# Tuning a minibinder against a DUF1579 protein

The target is a DUF1579 domain-containing protein from Myxococcia, possibly just one domain of it. The binding site lies mostly on β-strands, where arginines mix with glutamates and hydrophobic side chains.

Target sequence: MCLTLSGTLNWNDGQQRTFDQIIFSAQGQPVRTRASLMDCYPEEIVDRISFDYKWEENGPTYTVQLRRNGGEFSGSSHTSAGPTNEDIRCRLYRRTDQEILLLGRWIDGKDHFEWRAIIAID

Starting 69-residue binder: VTEAEAKERLRELVREYLAEVGRDEPTHEDLFRAIAYLGMGLPLPVVSGPSKVAWDYADSGEPFPLEPQ

Structure prediction before any mutation:
Amino acid sequence: MCLTLSGTLNWNDGQQRTFDQIIFSAQGQPVRTRASLMDCYPEEIVDRISFDYKWEENGPTYTVQLRRNGGEFSGSSHTSAGPTNEDIRCRLYRRTDQEILLLGRWIDGKDHFEWRAIIAID
Amino acid sequence: VTEAEAKERLRELVREYLAEVGRDEPTHEDLFRAIAYLGMGLPLPVVSGPSKVAWDYADSGEPFPLEPQ
């Protein structure tokens, strides 16, 4: 059982998607409560980030999986058809007691995007 | 938004952030913190330029100049 949260995913080309299942992990385990995430320094304790989103309503679900690598998180996405070979990076910040921000760079082939996610925690 | 405009916007955010935390020179982490804590009340298109600049400097390892070059 783990804490699943929702939020808004934005890219600098104006595209926006929502997601309803972002999972933060600490010490290799999915975080189970809001308190264990937000009452600490999530920027320091989180070691993995995972979320799903759809680009097209009738298209595949993309699963993004990021692991901490020093001061940032990095990884890629996959669908049921396999890995996408995207290069996805971000930094995690606790903006308020009720908000986590991801600030990122998303590389899809030759296309370089800036992206962000805003995750509201009540 | 030109690269020069994005750099100047980032300088503004970073100067304000450094003043709040009492530091004279920014680390690369300070660039992202300035955006995260001071920039996120702004529309995404306004913030995306500064974010790209921050990532470029972090990737290159070059120090971010607080004065125009």

All structures and binding effects here come from computation rather than measurement. Each round mutates the template, meaning the best binder so far.

## Round 1

What does p.Arg33Met/p.Asp59Gln do in binder helices 2 and 3?

Result: Predicted affinity decreases sharply. In the template, Arg33 rests against target Tyr93, while Asp59 forms salt bridges with target Arg89 and Arg105. Neutral glutamine cannot replace that charge pairing, a plausible cost, but the variant cannot be placed reliably. The template stays.

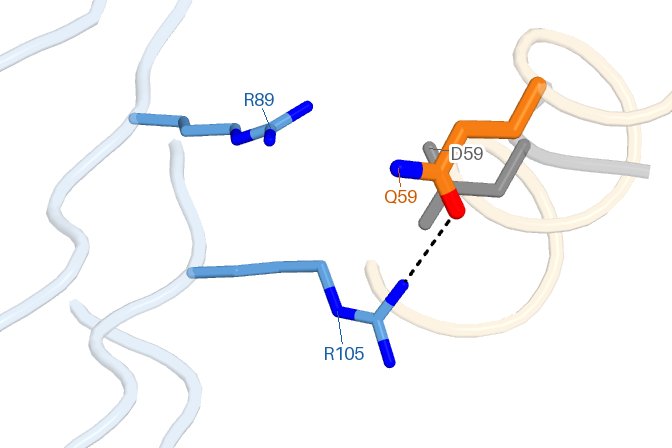
The p.Asp59Gln mutation near target Arg89 and Arg105, with the old side chain gray, the new one orange and target residues blue. Only one of the repeated predictions is pictured each time, with dashes for its possible hydrogen bonds; the description keeps to bonds found in a majority of the models.

## Round 2

How does p.Tyr37Trp/p.Ser48Arg fare?

Result: Computed binding goes down steeply, and neither mutation is kept. Binder Tyr37 lies against target Tyr93 and Arg95, and Ser48 against target Asn12. Both replacements are bulkier and might crowd the interface, though no trustworthy bound structure emerges to show this.

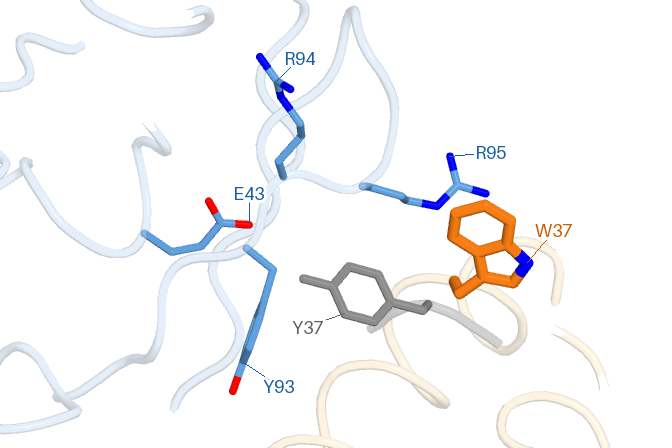
The p.Tyr37Trp mutation beside target Glu43, Tyr93, Arg94 and Arg95.

## Round 3

What follows from p.Met40Arg/p.Val47Tyr, in a loop and helix 3?

Result: Predicted affinity increases. Binder Met40 touched target Arg95, Leu101 and Arg116, whereas arginine keeps only Arg95. Val47 made no lasting contact, but tyrosine reaches target Leu103 and Arg116. A ring suits both leucine and the flat end of arginine, which may explain the gain, although neither mutation is tested alone. Both enter the template.

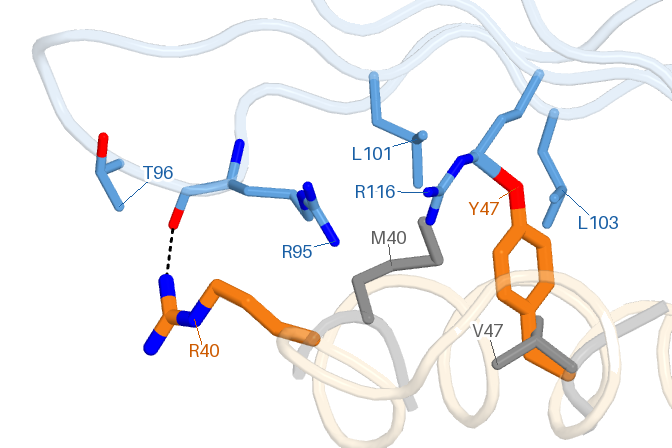
The p.Met40Arg/p.Val47Tyr pair with target Arg95, Leu101, Leu103 and Arg116.

## Round 4

How does the template respond to p.Arg23Lys/p.Ser48Phe?

Result: Computed binding goes up, and both mutations carry forward. Binder loop position 23 has no steady target contact either way. Ser48 met only target Asn12, while phenylalanine spreads across Asn10, Trp11, Asn12, Glu114, Trp115 and Arg116. Covering this patch is the likelier source of the gain. Binder Ser51 also picks up a hydrogen bond to target Glu114.

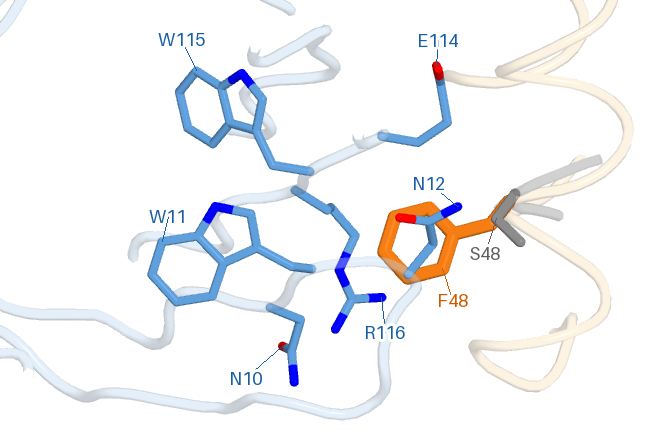
The p.Ser48Phe mutation amid target Asn10, Trp11, Asn12, Glu114, Trp115 and Arg116.

## Round 5

What is the effect of p.Leu44Asn/p.Gly49Ala in helix 3?

Result: Predicted affinity is essentially unchanged. Binder position 44 trades packing against target Asn10 and Arg116 for a hydrogen bond to Arg116, and position 49 stays out of contact. Binder Ser51 loses its bond to target Glu114. These changes may roughly cancel, and the template stands.

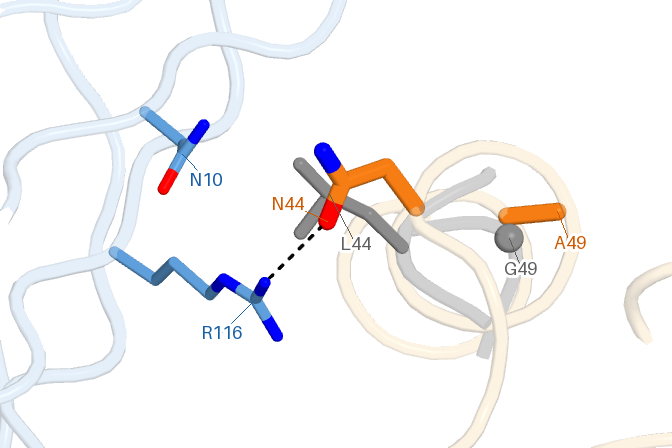
The p.Leu44Asn/p.Gly49Ala pair, shown with target Asn10 and Arg116.

## Round 6

Where does p.Arg33Glu/p.Pro45Glu/p.Pro50Val lead?

Result: Predicted affinity increases, making this the new template. Binder Arg33 only grazed target Tyr93, whereas glutamate settles against it. Positions 45 and 50 make no steady contact before or after, but replacing prolines may steady helix 3, and added negative charge may suit the arginine-rich site. Binder Phe32 and Trp55 now reach target Leu103, and binder Arg40 pairs with target Glu99, while binder Leu44 leaves target Arg116. No single mutation can claim the credit.

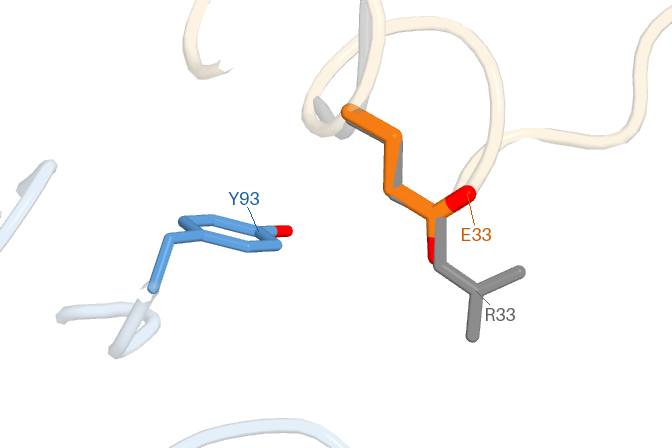
The p.Arg33Glu mutation next to target Tyr93.

## Round 7

What happens with p.Ala36Ser/p.Phe48Tyr/p.Asp56Ser?

Result: Computed binding goes down markedly, so the template stays. Binder position 36 still meets target Tyr93. Tyr48 hydrogen-bonds to the backbone of target Asn10 but gives up Arg116, and Ser56 forfeits the salt bridge to target Arg105. Binder Tyr37, Arg40 and Leu44 lose packing too. The new bond apparently cannot offset these losses.

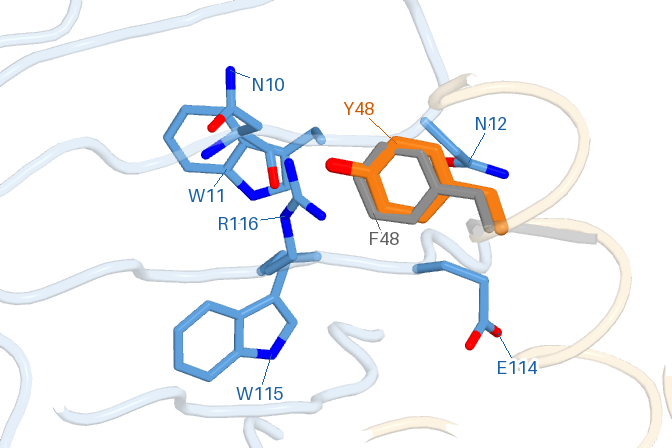
The p.Phe48Tyr mutation among target Asn10, Trp11, Asn12, Glu114, Trp115 and Arg116.

## Round 8

How does p.Phe32Gln/p.Glu33Leu/p.Phe48Tyr compare?

Result: Predicted affinity decreases greatly, and the variant is dropped. Binder Phe32 spanned target Arg91, Tyr93 and Leu103; polar glutamine retains only Arg91. Leu33 keeps the Tyr93 contact. Binder Tyr48 bonds to the backbone of target Asn10 and Trp11 but again loses Arg116. Binder Tyr37 slips off target Tyr93, and binder Arg40 off target Arg95 and Glu99. Reduced packing is a likely contributor.

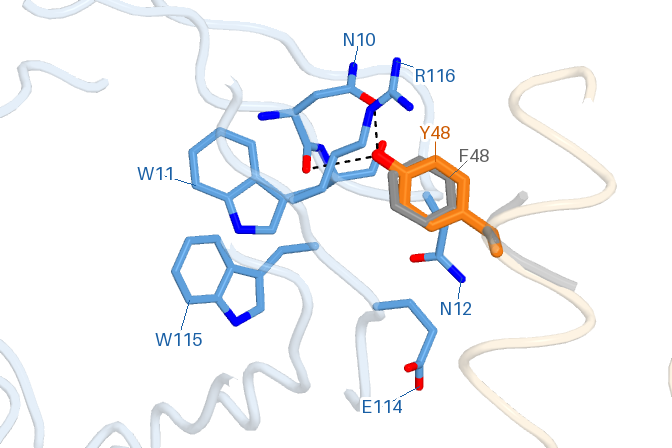
The p.Phe48Tyr mutation with target Asn10, Trp11, Asn12, Glu114, Trp115 and Arg116.

## Round 9

What comes of p.Ala36Thr/p.Tyr37Leu/p.Ser51Arg?

Result: The template stays, as computed binding goes down heavily. Binder Ala36 and Tyr37 sit against target Tyr93, with Tyr37 also hydrogen-bonded to target Glu43, a bond leucine cannot make. Binder Ser51 brushes target Leu103, Gly104 and Glu114, where arginine might not fit. The variant's placement is too uncertain to confirm either explanation.

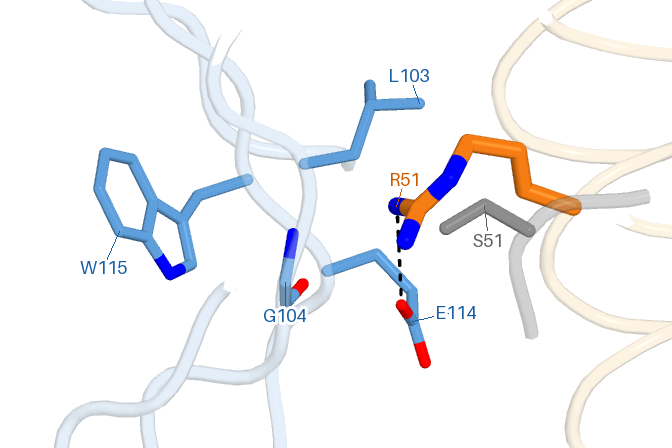
The p.Ser51Arg mutation near target Leu103, Gly104, Glu114 and Trp115.

## Round 10

What does p.Glu29Trp/p.Phe32Pro/p.Leu44Met change?

Result: Predicted affinity decreases by a wide margin. Binder Glu29 had a salt bridge to target Arg91 and a hydrogen bond to Tyr93; tryptophan merely leans on Arg91. Pro32 hardly reaches target Tyr93 and Leu103 and may distort helix 2. Binder Met44 adds contact with target Arg116, while binder Arg40 leaves target Arg95. Nothing carries forward.

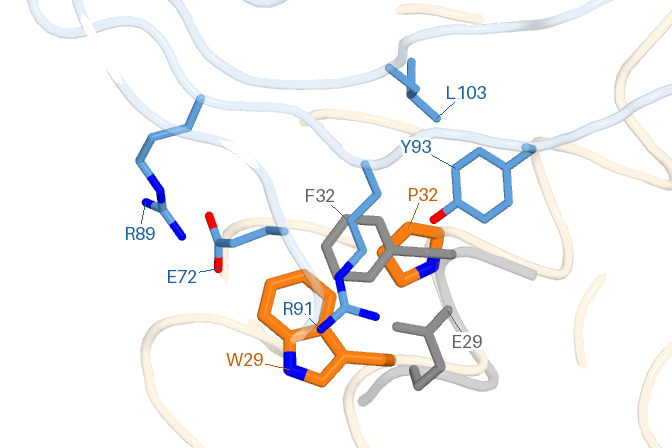
The p.Glu29Trp/p.Phe32Pro pair with target Arg89, Arg91, Tyr93 and Leu103.

## Round 11

How does p.Phe32Ala/p.Asp56Pro perform?

Result: Computed binding goes far down, leaving the template in place. Alanine removes the ring covering target Arg91, Tyr93 and Leu103. Proline removes the charge facing target Arg105 and could kink helix 3. Either might matter, but no dependable complex is predicted.

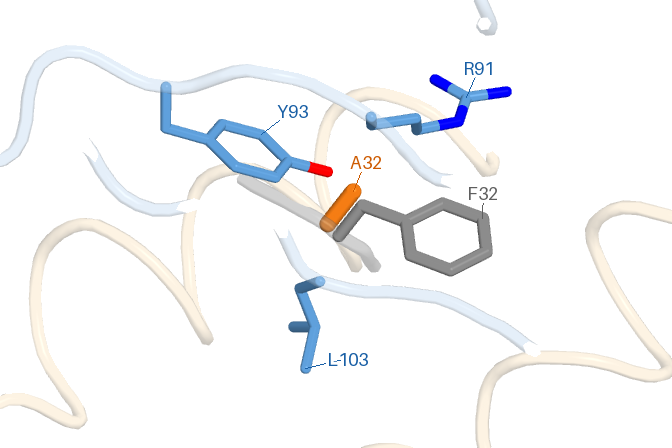
The p.Phe32Ala mutation facing target Arg91, Tyr93 and Leu103.

## Round 12

What is the outcome of p.Ala36Gly/p.Asp56Ser?

Result: Predicted affinity decreases substantially, and both are discarded. Without alanine's methyl group, binder position 36 only skims target Tyr93, and Ser56 again loses target Arg105. Binder Trp55 gains a hydrogen bond to target Glu114 but leaves Arg89, while binder Phe32 leaves target Tyr93. Both helices seem to sit less snugly.

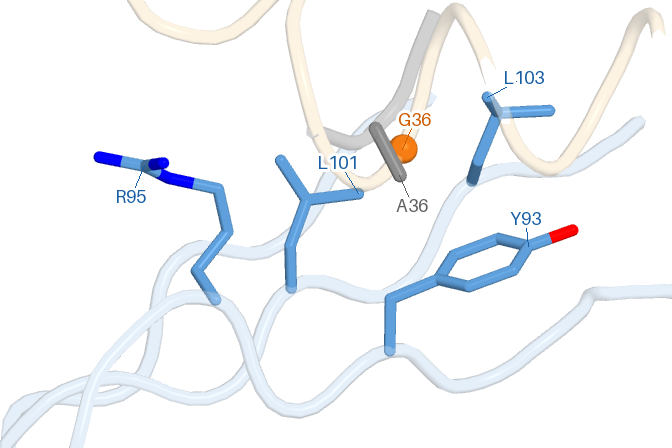
The p.Ala36Gly mutation near target Tyr93, Arg95, Leu101 and Leu103.

## Round 13

What does p.Glu29Tyr/p.Tyr47Asp bring?

Result: Computed binding goes down, so the template holds. Binder Tyr29 scarcely meets target Arg91, losing glutamate's salt bridge and hydrogen bond. Binder Asp47 forms a salt bridge with target Arg116 but abandons Leu103. Binder Glu33 and Trp55 also shed packing. The new charge pair seems insufficient compensation.

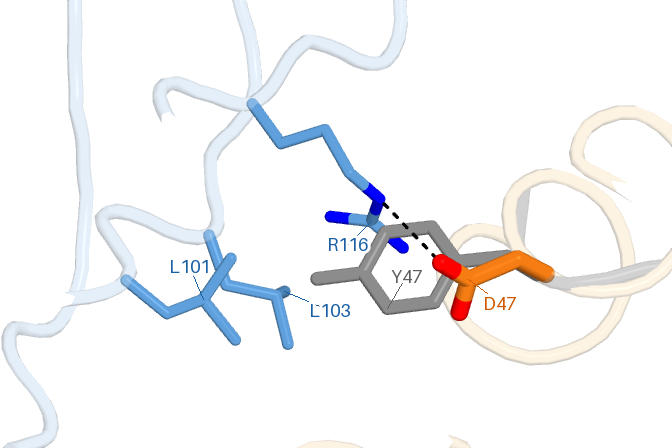
The p.Tyr47Asp mutation beside target Leu101, Leu103 and Arg116.

## Round 14

How is binding affected by p.Phe32Tyr/p.Phe48Asn?

Result: Predicted affinity decreases steeply, and neither is adopted. Tyrosine adds a hydroxyl to the ring near target Leu103, while asparagine removes the ring near target Trp11 and Trp115. Both could disturb packing, but the variant's binding arrangement remains unresolved.

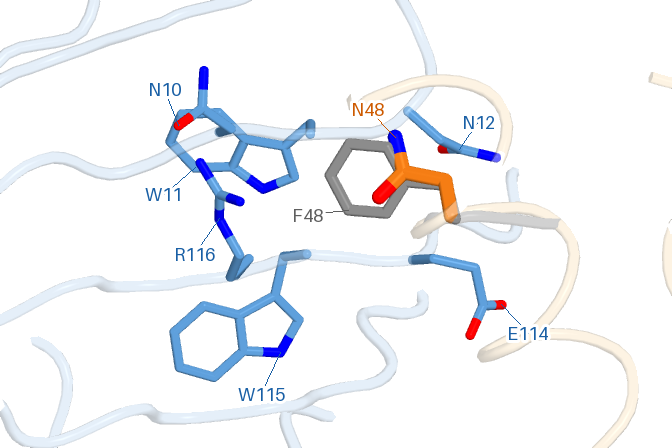
The p.Phe48Asn mutation, overlaid on the template's pose, near target Asn10, Trp11, Asn12 and Trp115.

## Round 15

What results from p.Arg40Gly/p.Tyr47Arg?

Result: Computed binding goes down drastically. Glycine cannot keep binder Arg40's packing against target Arg95 or its salt bridge with Glu99. Arginine at binder position 47 would bring like charge toward target Arg116. These are inferences, since the variant finds no convincing position. The template stays.

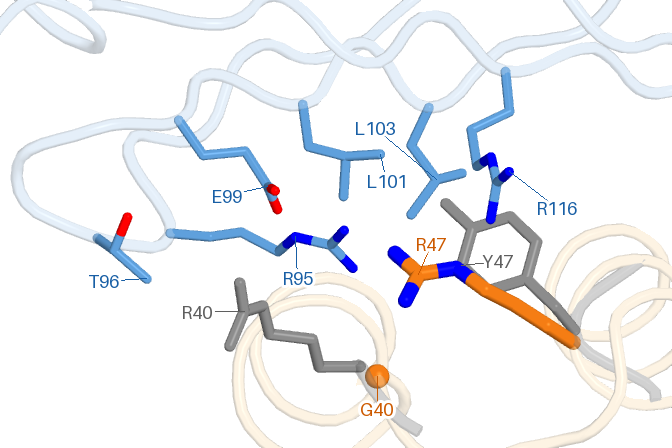
The p.Arg40Gly/p.Tyr47Arg pair, overlaid on the template's pose, with target Arg95, Glu99, Leu103 and Arg116.

## Round 16

How does p.Arg40Val/p.Leu44Asp/p.Phe48Asn turn out?

Result: Predicted affinity decreases, and the template is retained. Binder Val40 keeps target Arg95 but loses Glu99. Asp44 swaps target Asn10 for a salt bridge with Arg116, and Asn48 touches only target Asn12. Binder Phe32 and Trp55 both lose target Leu103. Again, a new salt bridge appears not to repay the lost contacts.

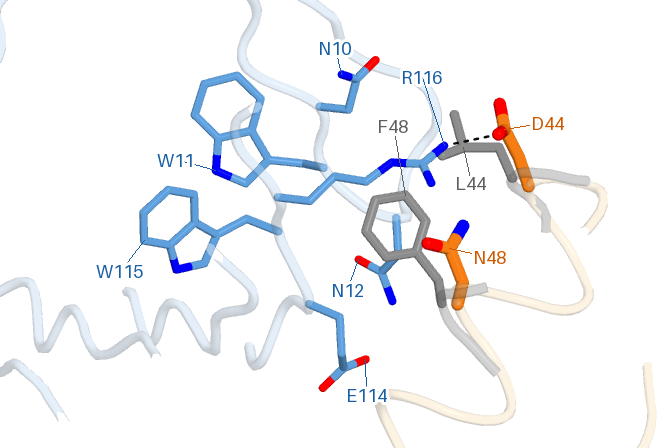
The p.Leu44Asp/p.Phe48Asn pair with target Asn10, Trp11, Asn12 and Arg116.

## The best design and what the target wants

The best design comes from round 6 and carries p.Arg23Lys/p.Arg33Glu/p.Met40Arg/p.Pro45Glu/p.Val47Tyr/p.Ser48Phe/p.Pro50Val. Its predicted affinity is far above the starting binder's, and its interface is modelled with confidence.

Final sequence: VTEAEAKERLRELVREYLAEVGKDEPTHEDLFEAIAYLGRGLPLEVYFGVSKVAWDYADSGEPFPLEPQ

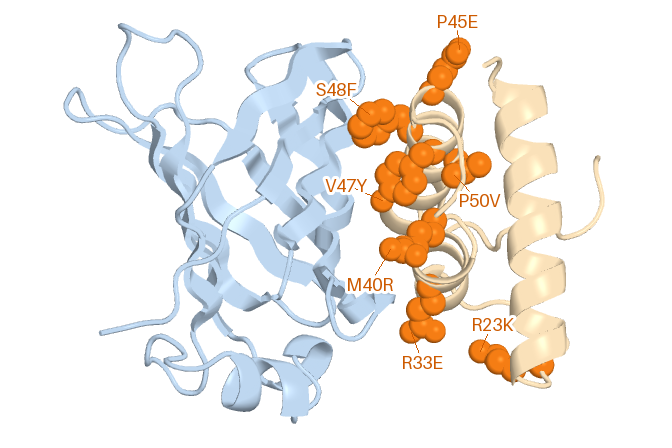
The whole final complex, with the target pale blue, the binder pale orange and side chains that differ from the start as orange spheres.

Because mutations always come in groups, preferences at single positions are inferred. The predictions favor binder aromatics across the target's strands: Phe32 against Arg91, Tyr93 and Leu103; Tyr37 against Tyr93; Tyr47 against Leu103 and Arg116; and Phe48 across Asn10–Asn12 and Glu114–Arg116. Binder Trp55, never mutated, covers the area between target Arg89 and Arg105.

They also favor binder acids at 29, facing target Arg91, and at 56 and 59, facing target Arg105 and, for 59, Arg89. Binder Ala36 and Glu33 fit against target Tyr93, binder Arg40 pairs with target Glu99, and position 44 appears to tolerate asparagine.

The predictions argue against removing those acids, shrinking the rings, adding hydroxyls to binder Phe32 or Phe48, putting proline in the contact helices, or trading broad packing for an isolated polar bond.